# Shaping a nanobody against an AbrB/MazE/SpoVT family protein

Our target was an AbrB/MazE/SpoVT family DNA-binding domain-containing protein from Candidatus Aenigmatarchaeota archaeon.

Target sequence: MKKSIKCDCGGRTAVTELEILPGLFSEGYKCQKCGDTEFTEEQMRSALKKKEKAIKLMVTRKLGRVGGSLVLRIPNSATKAMNLKSGKEVRILLESKKLIIEAVD

Starting nanobody, numbered sequentially along the chain: DVQLVESGGGVVQPGGSLRLSCVASGYTSSIRAVGWYRQAPGKEREKVAHIKSDGTTGYADSAKGRFTISRDESKNTVYLQMNSLRPEDTAAYYCRANTRYFGLKYWGQGTLVTVSS

In silico complex, binder last:
Amino acid sequence: MKKSIKCDCGGRTAVTELEILPGLFSEGYKCQKCGDTEFTEEQMRSALKKKEKAIKLMVTRKLGRVGGSLVLRIPNSATKAMNLKSGKEVRILLESKKLIIEAVD
Amino acid sequence: DVQLVESGGGVVQPGGSLRLSCVASGYTSSIRAVGWYRQAPGKEREKVAHIKSDGTTGYADSAKGRFTISRDESKNTVYLQMNSLRPEDTAAYYCRANTRYFGLKYWGQGTLVTVSS
């Protein structure tokens, strides 16, 4: 039987992956009844380390313009992490004020 | 950060009604859910009701049928309508917000509800 933490709603919690930044997950607990989430001290420490590492990789770039189109130069850290090369296809999803770029295959 | 301010508490007779308000300010777009909790003297804090950003709600058994949680997004306010109040509902009522990422929790200062004859 997996460990569980008692929720303030009276439900049982289960281990799951919790989102700590868009698309970045870390282990924690989620209540099966009300959906409330919790991290133990060790889990929070691990999640904070993951966040710090991700933030250090975060970059800001100015949009450029080529002809009538806006362009974004993809930073080298992202191209290396995603194994992107000139000519490779990417899938673009719009979510609110975000563009999500996924490598194809 | 998110700040929460509760209001609407007071003294009411058994069978009466009160409407609590929880006004959120700061980075309110980060809020995934708002809940009402209560703590009576000498007892542990317990969840009463919650409302999620997608509109789904949930209630503790002690609140079902008597309490209604609702939200006015234009005012960043969450309400708890409490009907058919009983002496055992006497407690400090707290609003809590939790965020979409990390599930960070923010608490208000509380508002006192006393149900007495």

All the structures and outcomes here came from a structural model, so take them as plausible predictions that no experiment has checked.

## Trial 1

We began in the binder's CDR3 loop with p.Gly103Ala, at a glycine that only grazed target Thr37. Predicted affinity was higher, and this became the running best. The alanine rested against target Thr37 and Phe39, so its methyl group probably filled a small gap, and it may also have steadied the loop.

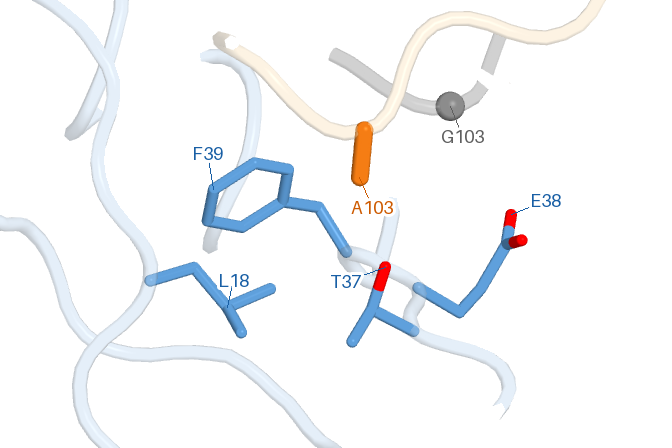
Here is p.Gly103Ala, old residue gray and new orange, with target Leu18, Thr37, Glu38 and Phe39 in blue. In every panel, a dashed line is a polar contact in that particular model; the text follows the consensus of the predictions, so the two can differ.

## Trial 2

Next came p.Arg32Ile/p.Phe102Ala/p.Ala103Gly. Binder Arg32 had hydrogen-bonded to target Thr37, which binder Ala103 also touched. Binder Phe102 had lain against target Ile20, Met44, Ala47, Leu48 and Lys51, with a backbone hydrogen bond to Glu19.

By the model, this variant was far less likely to bind. It could not be placed reliably, perhaps because so much nonpolar surface was gone from CDR3.

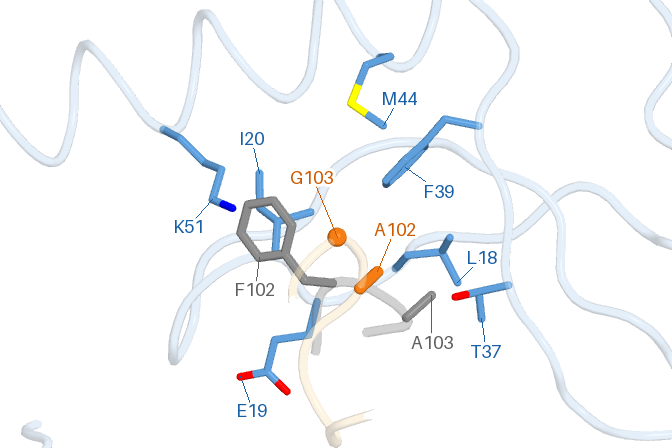
We see p.Phe102Ala/p.Ala103Gly near target Ile20, Thr37, Phe39 and Met44.

## Trial 3

Now take p.Tyr101Met/p.Phe102Ile/p.Leu104Ser. Binder Tyr101 had covered target Glu19, Ile20, Leu21 and Pro22, binder Phe102 had faced the target helix, and binder Leu104 had no steady partner.

The combination was computed to be strongly unfavorable. No dependable pose emerged. Losing two neighboring aromatic rings was a plausible cause, though their effects could not be separated.

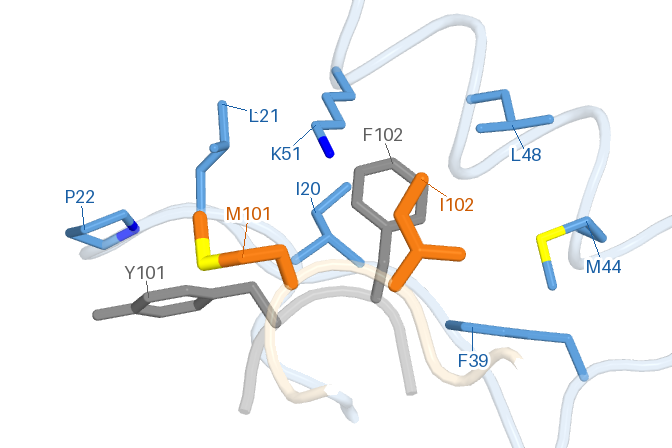
This view shows p.Tyr101Met/p.Phe102Ile with target Ile20, Leu21, Pro22 and Leu48.

## Trial 4

In p.Arg96Tyr/p.Asn98Gln/p.Phe102Met, the helix-facing phenylalanine changed along with binder Arg96, which had formed a salt bridge with target Asp36, and binder Asn98, which had brushed target Asp36 and Thr37.

Predicted affinity was about the same, and we kept the running best. Binder Met102 preserved the phenylalanine's contacts, suggesting that a flexible nonpolar chain could stand in for the ring. The arginine's salt bridge disappeared, but binder Lys47 formed one with target Asp36, and binder Gln98 hydrogen-bonded to the backbone of target Thr37. These and other gains and losses may have cancelled.

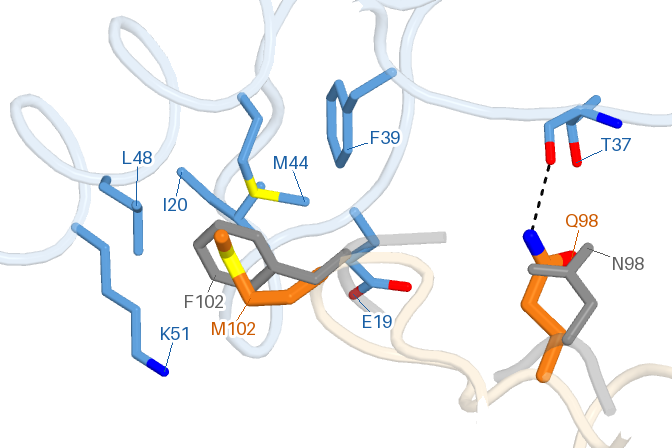
Target Ile20, Thr37, Met44 and Leu48 appear around p.Asn98Gln/p.Phe102Met.

## Trial 5

The methionine appeared again in p.Ala33Ile/p.Asn98Leu/p.Phe102Met. Binder Ala33, in CDR1, had made no steady contact, Asn98 only light ones, and Phe102 had leaned on the target helix.

The modelled interface improved, and all three substitutions entered the running best. Binder Leu98 settled against target Asp36, while binder Ile33 skimmed target Cys34, Gly35 and Asp36. Binder Met102 kept the ring's partners except target Met44. In CDR2, His50 and Lys52 gained contacts with target Cys34, although some framework contacts with target Asp8 were lost. A closer fit along target residues 34 to 36 may explain the gain, but no single substitution could take the credit.

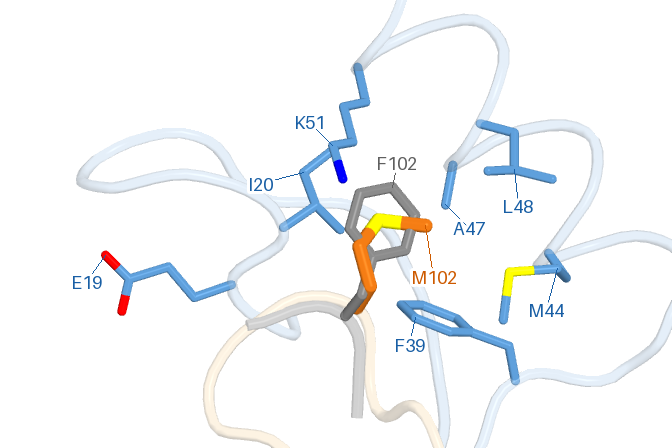
Here p.Phe102Met is drawn with target Ile20, Met44, Ala47, Leu48 and Lys51.

## Trial 6

Then came p.Leu98Tyr, at the leucine lying against target Asp36. The variant was predicted to bind much more weakly. The model found no convincing placement, and since nothing else had changed, a reasonable inference was that the large, rigid ring did not fit beside this target strand.

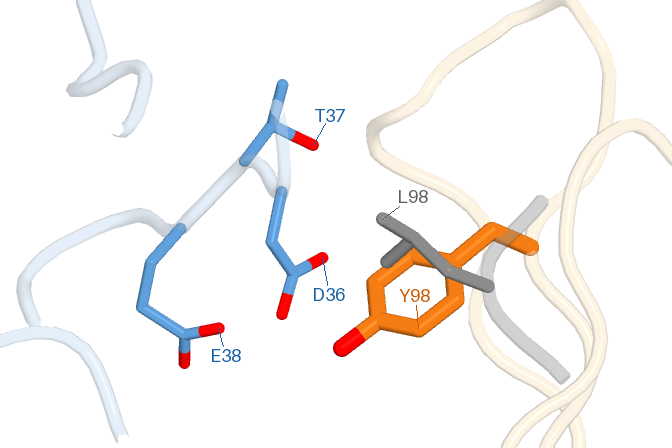
Target Asp36, Thr37 and Glu38 are shown beside p.Leu98Tyr.

## Trial 7

Consider p.Leu98Ser/p.Arg100Lys/p.Tyr101Asn. The leucine had met target Asp36, the arginine had grazed target Glu19, and the tyrosine had spanned target Glu19 through Pro22.

Predicted affinity was far lower. Binder Ser98 and Lys100 made only glancing contacts, and Asn101 retained just target Ile20. The small polar replacements probably covered too little surface, despite contacts gained by binder Met102 and Lys105.

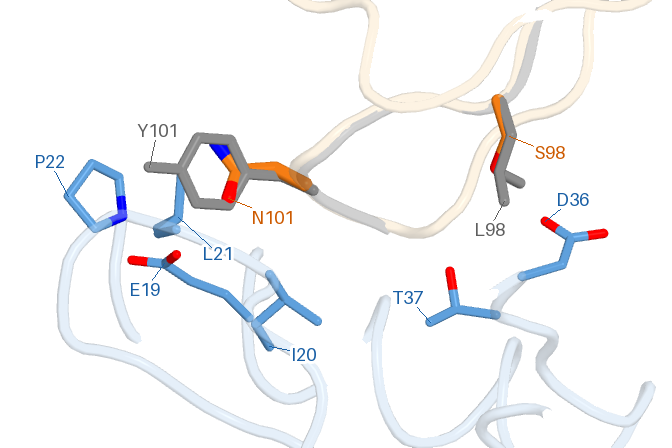
With the old binder laid onto the new pose, p.Leu98Ser/p.Tyr101Asn appears near target Ile20, Pro22 and Asp36.

## Trial 8

With p.Arg32Gln/p.Leu98Gln/p.Lys105Trp, the leucine on target Asp36 changed alongside two basic residues. Binder Arg32 had hydrogen-bonded to target Thr37 and the Gly35 backbone, and binder Lys105 had paired with target Glu38.

The modelled interface deteriorated sharply. Binder Gln32 had no steady contact, and Trp105 lay against target Glu38 without a charge to complement it. New hydrogen bonds from binder Gln98 to target Thr37, and extra framework contacts, did not compensate. Removing two positive charges near an acidic strand was likely costly.

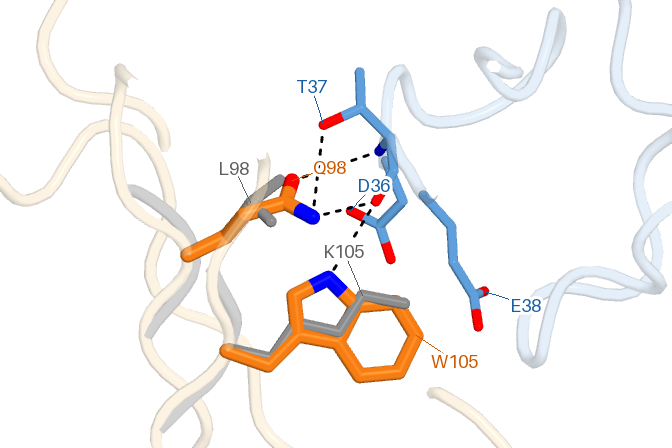
We see p.Leu98Gln/p.Lys105Trp by target Asp36, Thr37 and Glu38, the old binder overlaid on the new pose.

## Trial 9

The substitutions p.Arg32Tyr/p.Met102Leu/p.Lys105Arg replaced the arginine bonded to target Gly35 and Thr37, the methionine on the target helix, and the lysine paired with target Glu38.

This set was computed to be unfavorable. Binder Arg105 kept the salt bridge, but Tyr32 merely brushed target Lys30 and Gly35, and binder Leu102 did not reach target Ala47. The lost CDR1 hydrogen bonds, the reduced helix contact, or both could have been responsible.

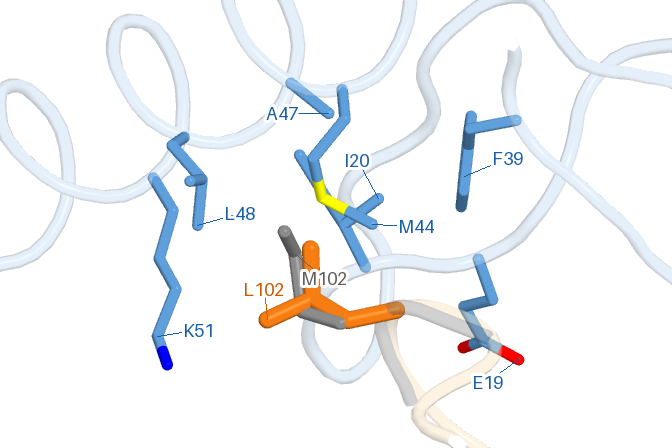
This close-up shows p.Met102Leu among target Ile20, Ala47, Leu48 and Lys51.

## Trial 10

We turned to p.His50Tyr/p.Arg100Lys/p.Tyr101Lys. The histidine had rested on target Cys34, the arginine had skimmed target Glu19, and the tyrosine had covered target Glu19 through Pro22.

Binding became much less likely, by the model. Without a trustworthy pose, contacts could not explain it, though lysine may have been a poor replacement for a ring on a largely nonpolar patch.

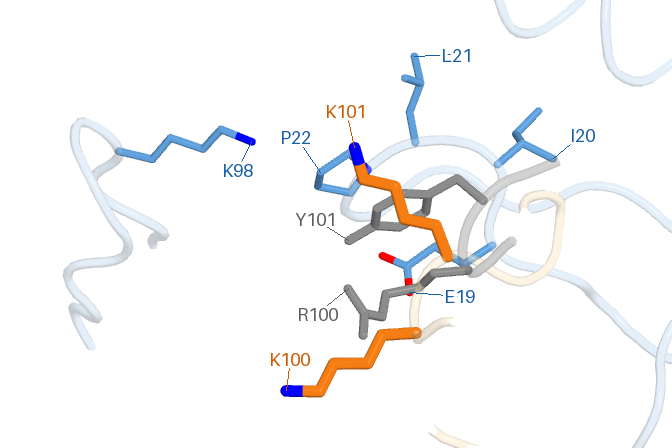
Target Glu19, Ile20, Leu21, Pro22 and Lys98 accompany p.Arg100Lys/p.Tyr101Lys.

## Trial 11

All of p.Ile33Arg/p.Arg96Ser/p.Leu98Met lay around target Asp36, which the isoleucine had grazed, the arginine had salt-bridged and the leucine had pressed against.

The result was a much lower predicted affinity. No reliable complex emerged. Trial 4 had tolerated losing binder Arg96, so that salt bridge was perhaps only part of the story, and a long arginine at position 33 may have crowded the site.

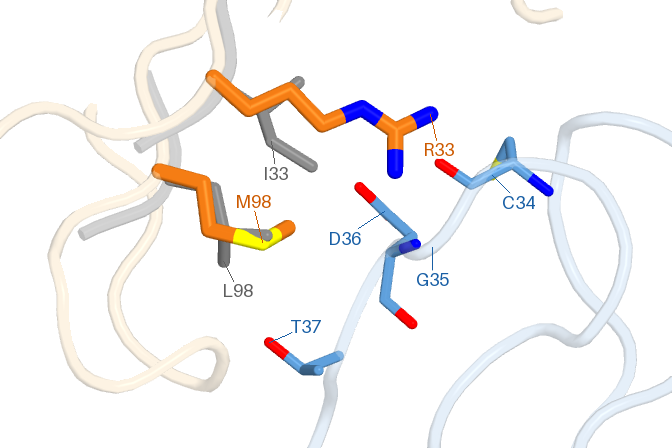
Laid onto the earlier pose, p.Ile33Arg/p.Leu98Met is shown with target Cys34, Gly35, Asp36 and Thr37.

## Trial 12

Next was p.Ile33Leu/p.Leu98Val/p.Tyr101Val, changing two binder residues beside target Asp36 and the ring over target Glu19 through Pro22.

This design was predicted to bind more weakly. Binder Leu33 now met target Asp36, but binder Val98 hardly reached it, and Val101 missed target Leu21 and Pro22. Binder Met102 also traded target Ala47 and Lys51 for Met44. The valines were probably too short, suggesting that reach mattered as well as nonpolar character.

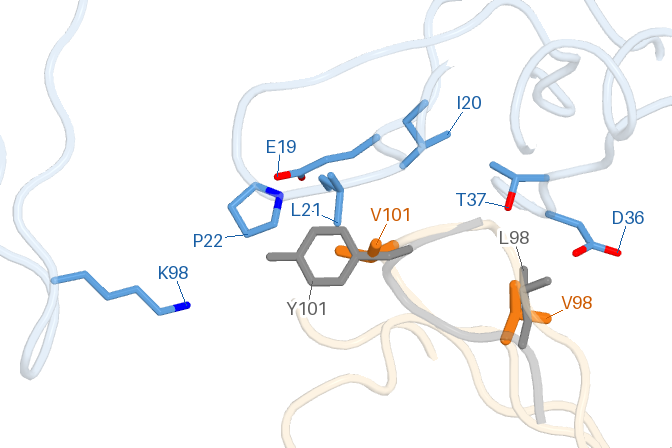
Here is p.Leu98Val/p.Tyr101Val with target Glu19, Ile20, Leu21, Pro22 and Asp36.

## Trial 13

The single substitution p.Ala103Gln revisited the alanine against target Thr37 and Phe39. It was computed to be highly unfavorable.

The glutamine kept both partners, reached target Leu18 and hydrogen-bonded to Thr37. Next door, however, binder Met102 lost its backbone hydrogen bond to target Glu19. The larger side chain probably displaced the loop, which shows how a residue can gain contacts at its neighbor's expense.

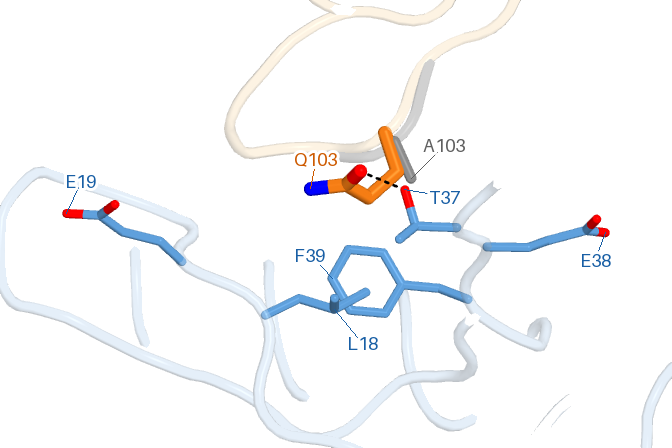
Target Leu18, Glu19, Thr37 and Phe39 surround p.Ala103Gln, with the old binder laid onto the new pose.

## Trial 14

In p.Arg32Lys/p.Arg96Glu/p.Tyr101Asp, the first arginine had bonded to target Gly35 and Thr37, the second to target Asp36, and the tyrosine had covered the patch around target Leu21.

The model rated binding far less likely and offered no firm pose. Charge repulsion was a plausible reason, since the new carboxylates would have faced target Asp36 and Glu19.

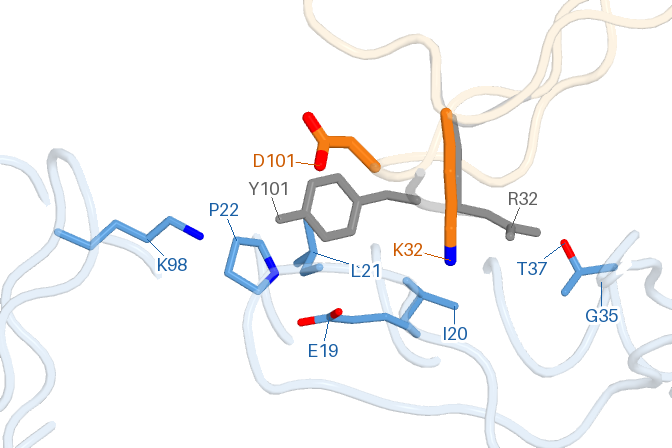
On the earlier pose, we see p.Arg32Lys/p.Tyr101Asp with target Glu19, Leu21, Gly35 and Thr37.

## Trial 15

Then we had p.Thr57Ile/p.Leu98Asn/p.Tyr101Ser. The CDR2 threonine had no lasting contact, whereas the leucine had touched target Asp36 and the tyrosine target Glu19 through Pro22.

Predicted affinity dropped steeply. The placement was too uncertain to read, but as in trial 7, smaller polar residues at binder positions 98 and 101 probably gave up useful packing.

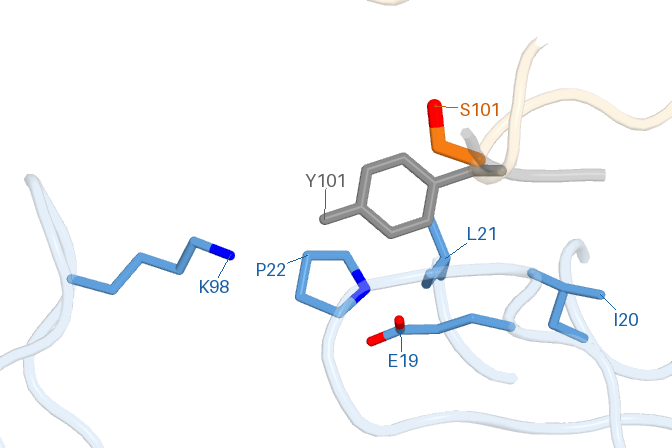
Superimposed on the earlier pose, p.Tyr101Ser appears beside target Glu19, Ile20, Leu21 and Pro22.

## Trial 16

With p.Arg32Asn/p.Arg96Gly/p.Tyr101Pro, the changes fell on the arginines holding target Gly35 through Thr37 and the tyrosine lying across target Glu19 through Pro22.

The variant was predicted to bind far more weakly. It had no credible pose. Besides removing those side chains, the substitutions may have reshaped CDR3, because glycine loosens a backbone and proline restricts it.

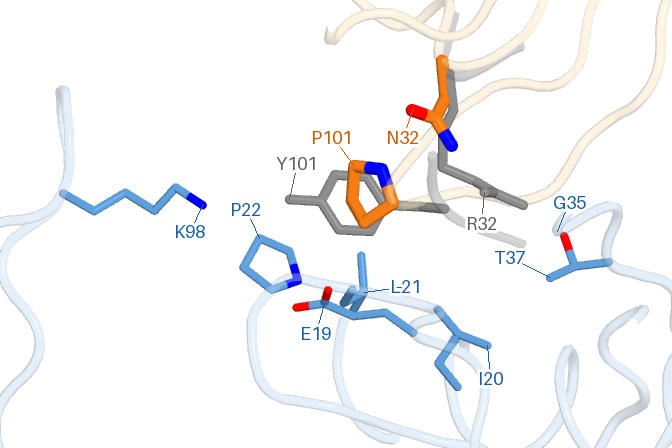
This overlay on the earlier pose shows p.Arg32Asn/p.Tyr101Pro with target Ile20, Pro22, Gly35 and Thr37.

## What this target wants from a binder

The overall best came from trial 5 and carried p.Ala33Ile/p.Asn98Leu/p.Phe102Met/p.Gly103Ala. It was predicted to bind much more tightly than the starting nanobody, with moderate confidence in the modelled interface.

Final sequence: DVQLVESGGGVVQPGGSLRLSCVASGYTSSIRIVGWYRQAPGKEREKVAHIKSDGTTGYADSAKGRFTISRDESKNTVYLQMNSLRPEDTAAYYCRALTRYMALKYWGQGTLVTVSS

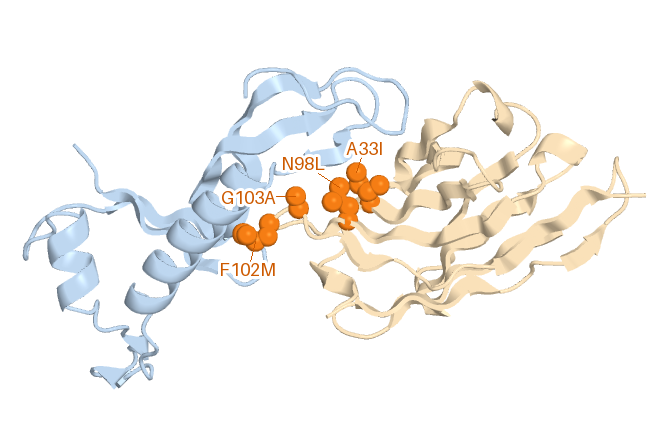
The whole final complex shows the target in pale blue, the binder in pale orange and the changed side chains as orange spheres.

So what should we take away? The predictions favored a largely nonpolar stretch of CDR3: a broad ring at binder position 101 over target Glu19 through Pro22, methionine or phenylalanine at binder 102 between target Ile20 and the helix, and alanine at binder 103 against target Thr37 and Phe39. The alanine had the cleanest support, beating both glycine and glutamine in single substitutions. Every replacement of binder Tyr101 fared worse, but always alongside other changes.

Along the target's acidic strand, the predictions favored leucine at binder position 98, with isoleucine at 33, and basic residues nearby: binder Arg32 for target Gly35 and Thr37, binder Lys105 for target Glu38, and a positive partner for target Asp36, here binder Arg96. Binder His50 and Lys52 on target Cys34, and framework Tyr37 and Lys47 on target Asp8, completed the interface.

The model argued against tyrosine at binder position 98 and glutamine at 103. Less directly, it disfavored shrinking 101 or 102, stripping away several positive charges, setting acids opposite the target's acids, and disturbing the backbone hydrogen bond between binder 102 and target Glu19.